# Fitting a nanobody to a molybdopterin synthase subunit

How does a binder cover an oily patch of protein while accommodating the charges beside it? Burying hydrophobic side chains is generally rewarding, but stripping water from a charged group is costly unless it finds a partner. This site on the molybdopterin synthase sulfur carrier subunit, from Laurasiatheria, poses both problems.

The target sequence: MVPRCQVEVLYFAKSAEIAGIRSETISVPQEIKALQLWNEIETRHPGLADVRNQVIFAVRQEYVELGDQLLLLQSGDEIAIIPPISGG

The starting nanobody: QVQLVESGGGLVQPGGSLRLSCVDSRSIPRIDYENWYRQAPGKERELVAALILGTIEQYADSVKGRFTISRDNAKNTVYLQMRDLKPEDTAVYYCNLEDLRSDEPGPWGQGTQVTVSS

Computed backbone of the complex, before any changes:
């Protein structure tokens, strides 16, 4: 059994519009690749695929590249989905 | 030059500076997203600066390098420092503070007029 933890996902700006919610708690494996974590979030909110290549993905307030980087998560960790500000 | 700045806004010549202030609502237990918007006549309100999770700063391209968002936790105040102001920065500037874990929307400021004119 892969250990799991409860993390909070915060949806900023356009990502909140897409998800229909500004935050939620989800259960994820404690050891998970960054891209796999994104895929779990995208599965819950398929419209996020539209912004996947534009967003800043942050774990514990630090930028994380979506790829094979292995994350070690703990319950209460925060995952932020931060799309760029639309230009003026 | 800069005249009286009553809520941070005012009349300023091109190239001038202003610092806008927004007093944080004490009813918000945690603030995840602190925003400055502006709305010029005949235009839609646009997000110009954001302080995210107290650390991540974002700026619209039109103000990047000239505006700085910051917070003074002791005074529960969010600032927008504007430098090298241009006529196209003329607008009413609005503050908005949010706790994304709450189902309730965060409060808006009343807005402050910034006018950049020679």

Numbering runs sequentially along each chain, with no antibody scheme. The target's strands present hydrophobic Leu10, Phe12 and Ile82 alongside acidic Glu8 and Glu78, while its loops supply Arg22 and Ile85. The nanobody meets them mostly through its variable loops, CDR1, CDR2 and CDR3.

Each candidate is made from, and compared with, the best design so far, called the parent. All structures and changes in binding here are predictions, not measurements.

## Candidate 1

With Leu53Phe and Leu100Gln, does the nanobody still hold the target as well? Yes, and it is predicted to hold even better. In CDR2, Phe53 keeps leucine's contacts with target Phe12 and Gln61 and also reaches Leu10 and Ala80. In CDR3, Gln100 stays against target Phe12, trading contacts with Arg22 and Ser23 for a hydrogen bond to the Tyr11 backbone, which leucine's side chain cannot make. Either replacement could be responsible, and both carry forward.

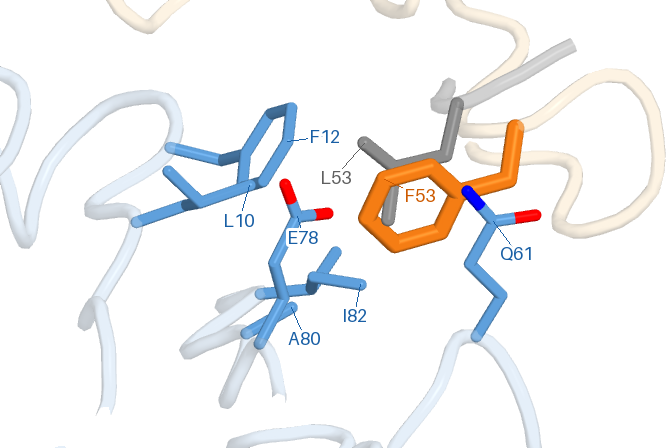
Leu53Phe, with the old side chain gray, the new one orange, and target residues including Leu10, Phe12 and Ala80 blue. Dashes in these pictures mark polar contacts in a single prediction; the description keeps to bonds found in a majority of the models.

## Candidate 2

Are Ile56Gly and Arg101Tyr favourable for binding? Strongly unfavourable, by prediction. In the parent, CDR2's Ile56 rests against the target's own Ile56, and CDR3's Arg101 forms a salt bridge with target Glu78. The candidate has no reliable bound arrangement, plausibly because it gives up both hydrophobic surface and a paired charge.

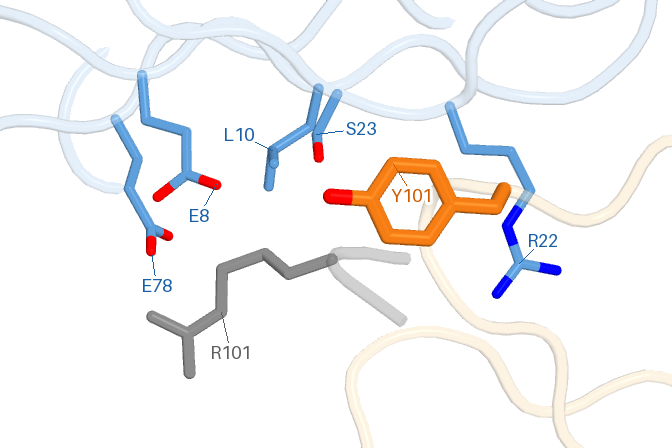
Arg101Tyr laid onto the parent's pose, near target Glu8 and Glu78.

## Candidate 3

Do Ile52Met and Gln100Thr make a weaker or stronger partner? Much weaker, the prediction suggests. CDR2's Ile52 lies against target Phe12 and Ile82, but the new contacts cannot be placed with confidence. Flexible methionine may fit less neatly, and threonine may be too short to reach the target's Tyr11 backbone.

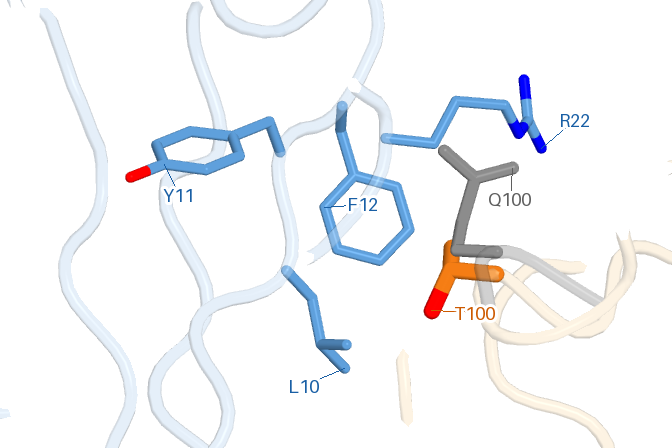
Gln100Thr beside target Tyr11, Phe12 and Arg22.

## Candidate 4

Any binding penalty from Arg30His and Gln100Pro? Yes, a predicted penalty. In CDR1, His30 loses arginine's salt bridge to target Glu78 and finds no lasting substitute, as might be expected of a shorter, mostly neutral residue. Pro100 touches target Leu10 and Phe12 but lacks the hydrogen bond to Tyr11. The binder's Phe53 also slips off target Leu10 and Phe12.

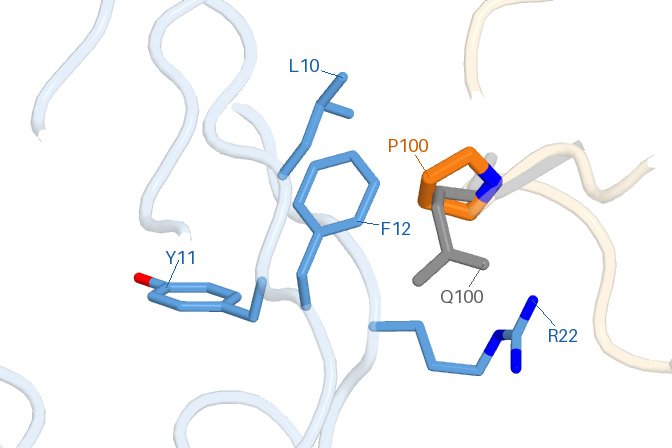
Gln100Pro beside target Leu10, Tyr11 and Phe12.

## Candidate 5

Does the grip survive Ile52Val, Phe53Val and Ile56Phe, all in CDR2? Yes, and the modelled grip is far better. Val52 keeps its predecessor's contacts with target Phe12 and Ile82. Val53 retains target Phe12 and Gln61 but releases Leu10 and Ala80.

Where binder Ile56 meets only target Ile56, Phe56 also spreads across Ala58, Gln61, Glu62, Tyr63 and Ile82. Binder Gln100 gains contact with target Arg22 too. The broad ring is a tempting explanation, though its effect is not separated from that of the valines. All three replacements enter the parent.

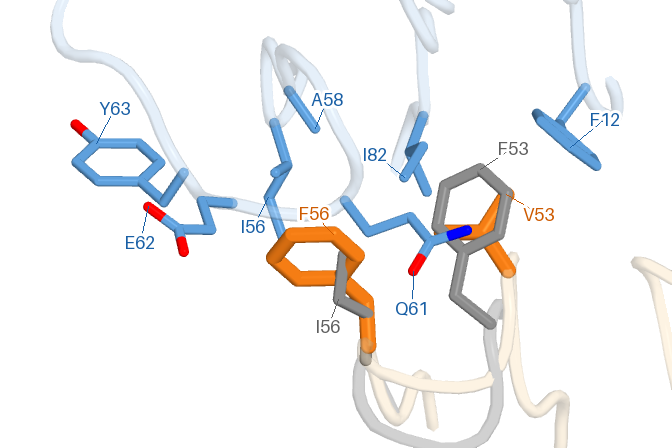
Phe53Val and Ile56Phe among target residues including Phe12, Gln61, Tyr63 and Ile82.

## Candidate 6

Is combining Val53Leu, Phe56Ile and Gln100Leu favourable or unfavourable? Very unfavourable, as computed. Leu53 touches the same residues as valine, but binder Ile56 retreats to target Ile56 alone. Leu100 keeps its packing while losing hydrogen bonds to target Tyr11 and Arg22. These losses seem to outweigh any benefit from binder Asp32 settling against target Phe12.

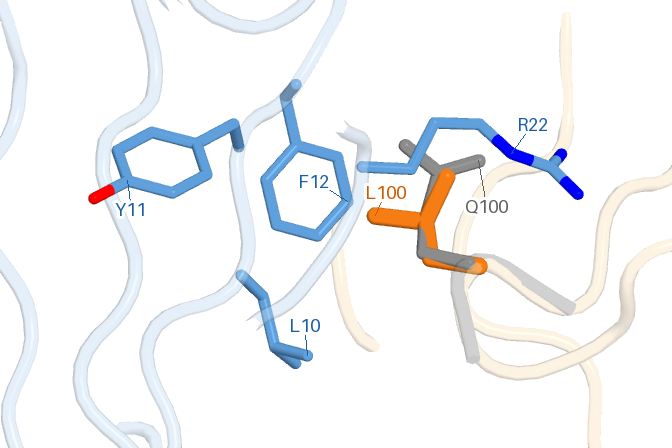
Gln100Leu beside target Tyr11, Phe12 and Arg22.

## Candidate 7

Is the Arg30Leu, Asp32Ile and Tyr59Gly candidate a weaker or stronger partner? It is predicted to be far weaker. CDR1's Asp32 only grazes target Leu10 and Phe12, as CDR2's Tyr59 does target Ile85. No dependable complex emerges, so the cause is uncertain, but Leu30 cannot replace arginine's salt bridge to target Glu78.

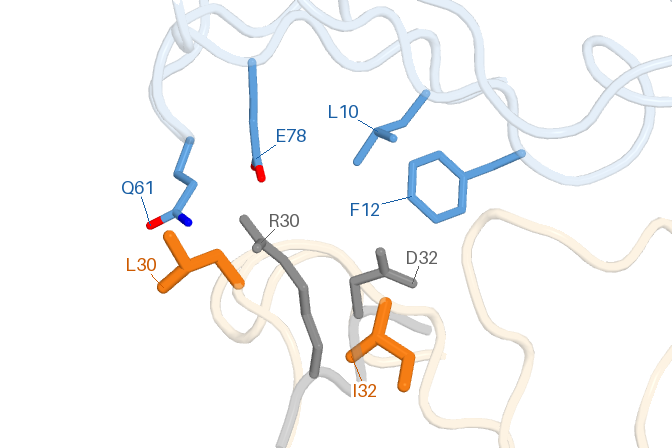
Arg30Leu and Asp32Ile laid onto the parent's pose, near target Leu10, Phe12 and Glu78.

## Candidate 8

Is there a binding cost to Phe56Ile, Glu98Asp and Gln100Leu? Yes, a large computed one. In CDR3, the shorter Asp98 preserves the salt bridge to target Arg22, which points suspicion elsewhere. Binder Ile56 covers only target Ile56 and Ile82, and Leu100 adds contact with target Leu10 but forfeits glutamine's hydrogen bonds.

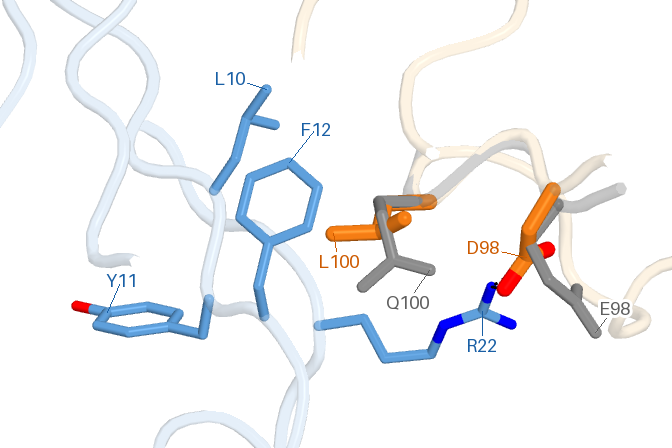
Gln100Leu and Glu98Asp near target Phe12 and Arg22.

## Candidate 9

Does the nanobody hold on as well with Val52Ile and Val53Leu? No, its predicted hold is much poorer. Ile52 still meets target Phe12 and Ile82, while Leu53 keeps target Phe12 but loses Gln61. Elsewhere, binder Tyr33 gains a hydrogen bond to the target's Ala13 backbone, and binder Glu104 loses one to target Arg22. These mixed shifts do not readily explain so large a drop; perhaps extra bulk seats CDR2 less well alongside its Phe56.

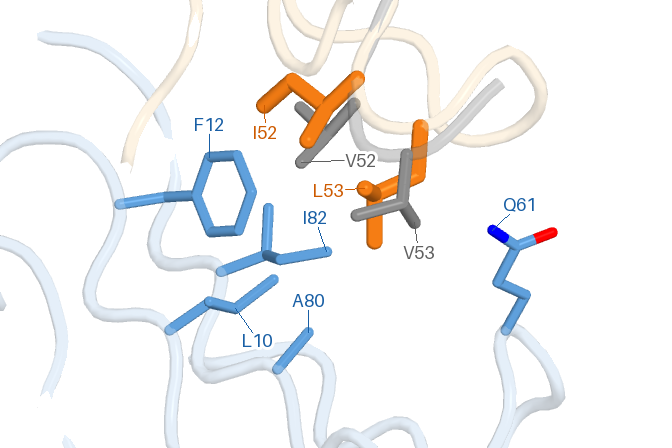
Val53Leu and Val52Ile near target Phe12, Gln61 and Ile82.

## Candidate 10

Do Asp32Leu, Glu98Asp and Ser102Gly favour binding? No, the modelled effect is heavily unfavourable. In the parent, Asp32 skims the target, while Glu98 and the backbone of CDR3's Ser102 engage target Arg22. The candidate's placement is too uncertain to show what survives. Glycine may loosen the loop, but any of the replacements could contribute.

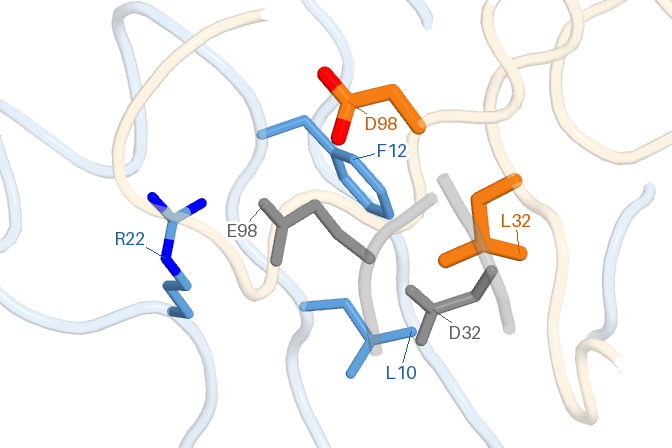
Asp32Leu and Glu98Asp near target Leu10, Phe12 and Arg22.

## Candidate 11

Weaker or stronger with Phe56Leu and Ser102Gly? Much weaker binding is expected. There is no trustworthy pose to inspect. Leucine is hydrophobic but lacks the flat face that Phe56 lays on the target, and glycine's flexibility may unsettle the backbone hydrogen bond to target Arg22.

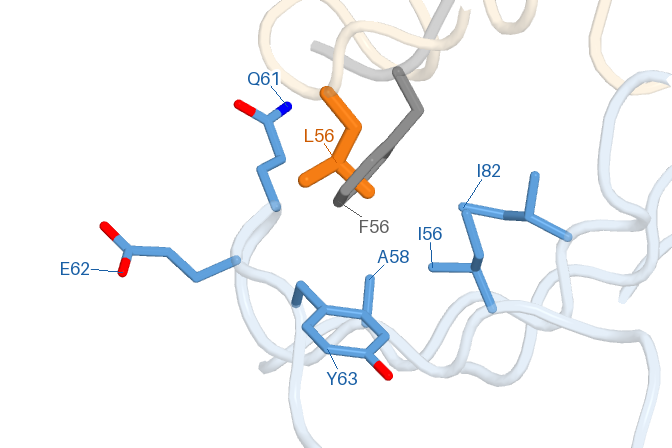
Phe56Leu among target Ile56, Tyr63 and Ile82.

## Candidate 12

Any penalty from Arg30Met and Ser102Asp? Yes, a steep predicted one. The modelling yields no convincing complex. Methionine resembles arginine's long stem but has no charge to pair with target Glu78. Asp102 adds an acid to an already acidic CDR3, possibly disturbing its backbone contact with target Arg22.

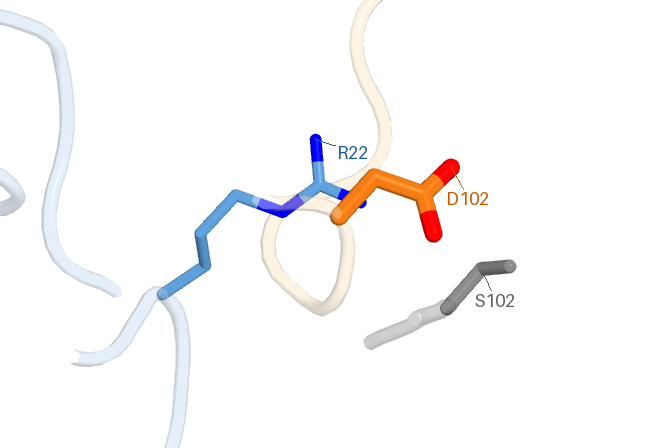
Ser102Asp laid onto the parent's pose, beside target Arg22.

## Candidate 13

Is the target held as firmly after Phe56Gly and Asp103Asn? No, far less firmly in the prediction. CDR3's Asp103 only brushes target Arg22, whereas binder Phe56 covers a wide patch. Removing the ring is the likelier cause, although the new interface is too uncertain to confirm it.

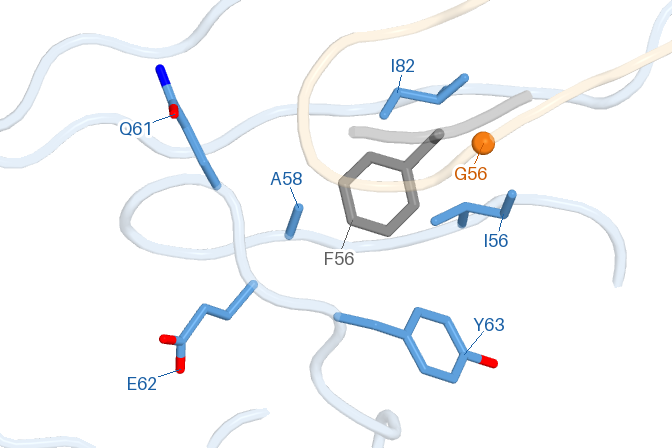
Phe56Gly among target Ala58, Tyr63 and Ile82.

## Candidate 14

Are Pro29Asp and Gly54Lys favourable or unfavourable? Favourable, according to the prediction. Neither position 29 in CDR1 nor 54 in CDR2 touches the target consistently, before or after, and binder Arg101 loses its packing against target Glu78 while keeping the salt bridge. The contacts do not explain the gain; loop shape or longer-range electrostatics might. Both replacements join the parent.

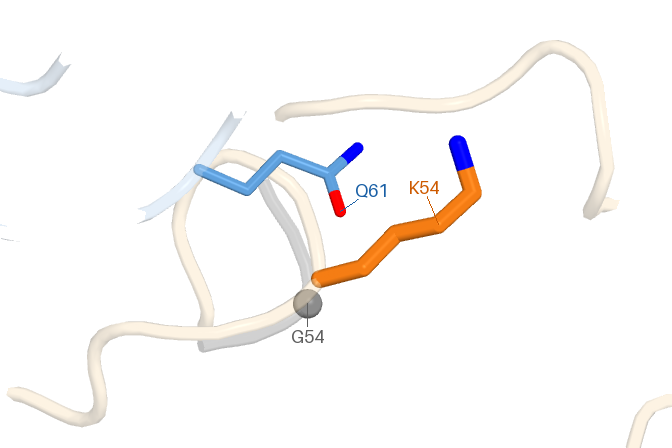
Gly54Lys shown with target Gln61.

## Candidate 15

Do Phe56Ile and Gln100Leu give a weaker or stronger partner? A far weaker one, as modelled. Binder position 56 again shrinks its footprint to target Ile56. Leu100 keeps a backbone hydrogen bond to target Ser23 and gains Leu10, but loses the side-chain bonds to Tyr11 and Arg22. The extra oily contact apparently cannot make up for both losses.

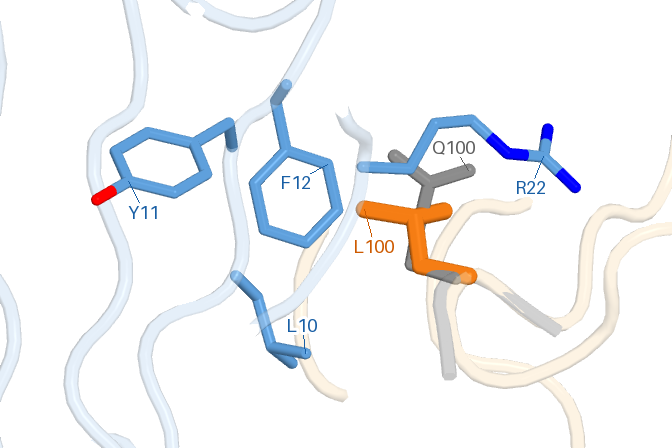
Gln100Leu with target Leu10, Tyr11, Phe12 and Arg22.

## Candidate 16

Does binding pay a price for Val52Gly and Asp103Ser? Yes, a heavy predicted price. No bound geometry is assigned with confidence. Glycine removes the side chain that sits on target Phe12 and Ile82, probably a greater loss than Asp103's glancing contact with target Arg22.

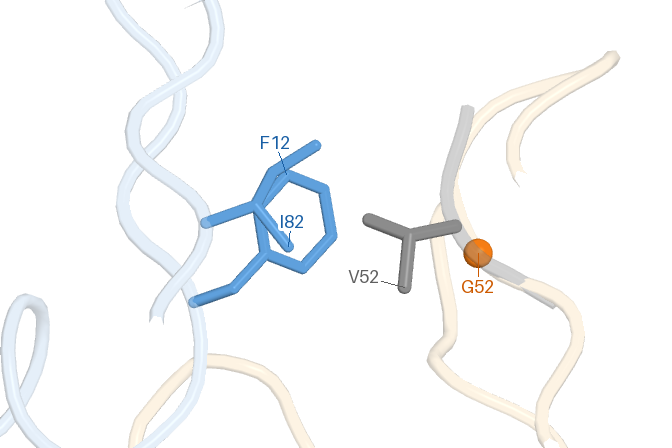
Val52Gly beside target Phe12 and Ile82.

## Candidate 17

With Phe56Asn and Gln100Glu, does the nanobody hold on as before? No, it is computed to hold far less well. Without a credible pose, chemistry is the only guide. Asparagine is a small, polar substitute for the ring, and charged glutamate cannot donate glutamine's hydrogen bond to the target's Tyr11 backbone.

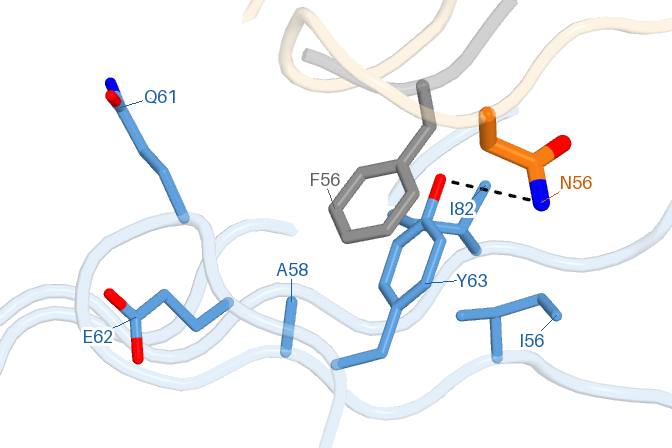
Phe56Asn among target Ile56, Gln61 and Tyr63.

## What this target wants

The best design is candidate 14: QVQLVESGGGLVQPGGSLRLSCVDSRSIDRIDYENWYRQAPGKERELVAALVVKTFEQYADSVKGRFTISRDNAKNTVYLQMRDLKPEDTAVYYCNLEDQRSDEPGPWGQGTQVTVSS

It carries Pro29Asp, Ile52Val, Leu53Val, Gly54Lys, Ile56Phe and Leu100Gln. Its interface is confidently modelled, and its predicted binding is far better than the start's.

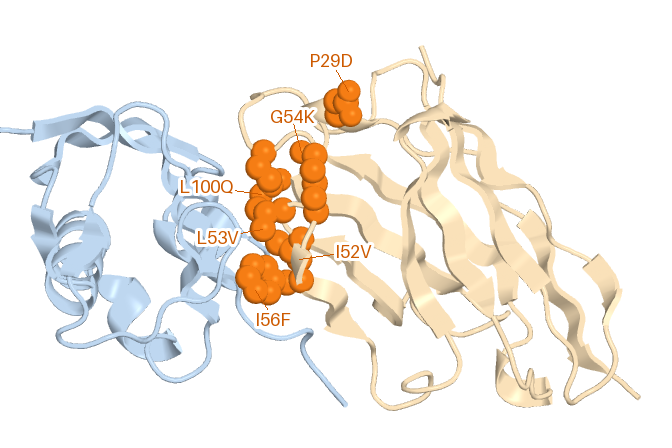
The final complex, with the target pale blue, the binder pale orange and side chains that differ from the start as orange spheres.

The predictions favor compact hydrophobic residues at binder positions 52 and 53, over target Phe12, together with an aromatic ring at 56 spanning target Ile56, Tyr63 and Ile82. At binder position 100 they favor glutamine, which both packs and hydrogen-bonds. Binder Tyr33 adds cover on target Phe12, and binder Leu47 and Gln58 on target Ile85.

Around this core, the modelled charges mostly complement each other. Binder Glu98 and the CDR3 backbone hold target Arg22, and binder Arg101 pairs with target Glu8 and Glu78, although binder Asp32 remains close to the like-charged Glu78.

The predictions disfavor candidates that shrink the ring, enlarge both valines, replace the glutamine or put glycine at contact positions. Those replacing binder Arg30 also fare worse, though its salt bridge is not among the final contacts. Because the replacements always come in groups, these preferences are firmer for combinations than for any single residue.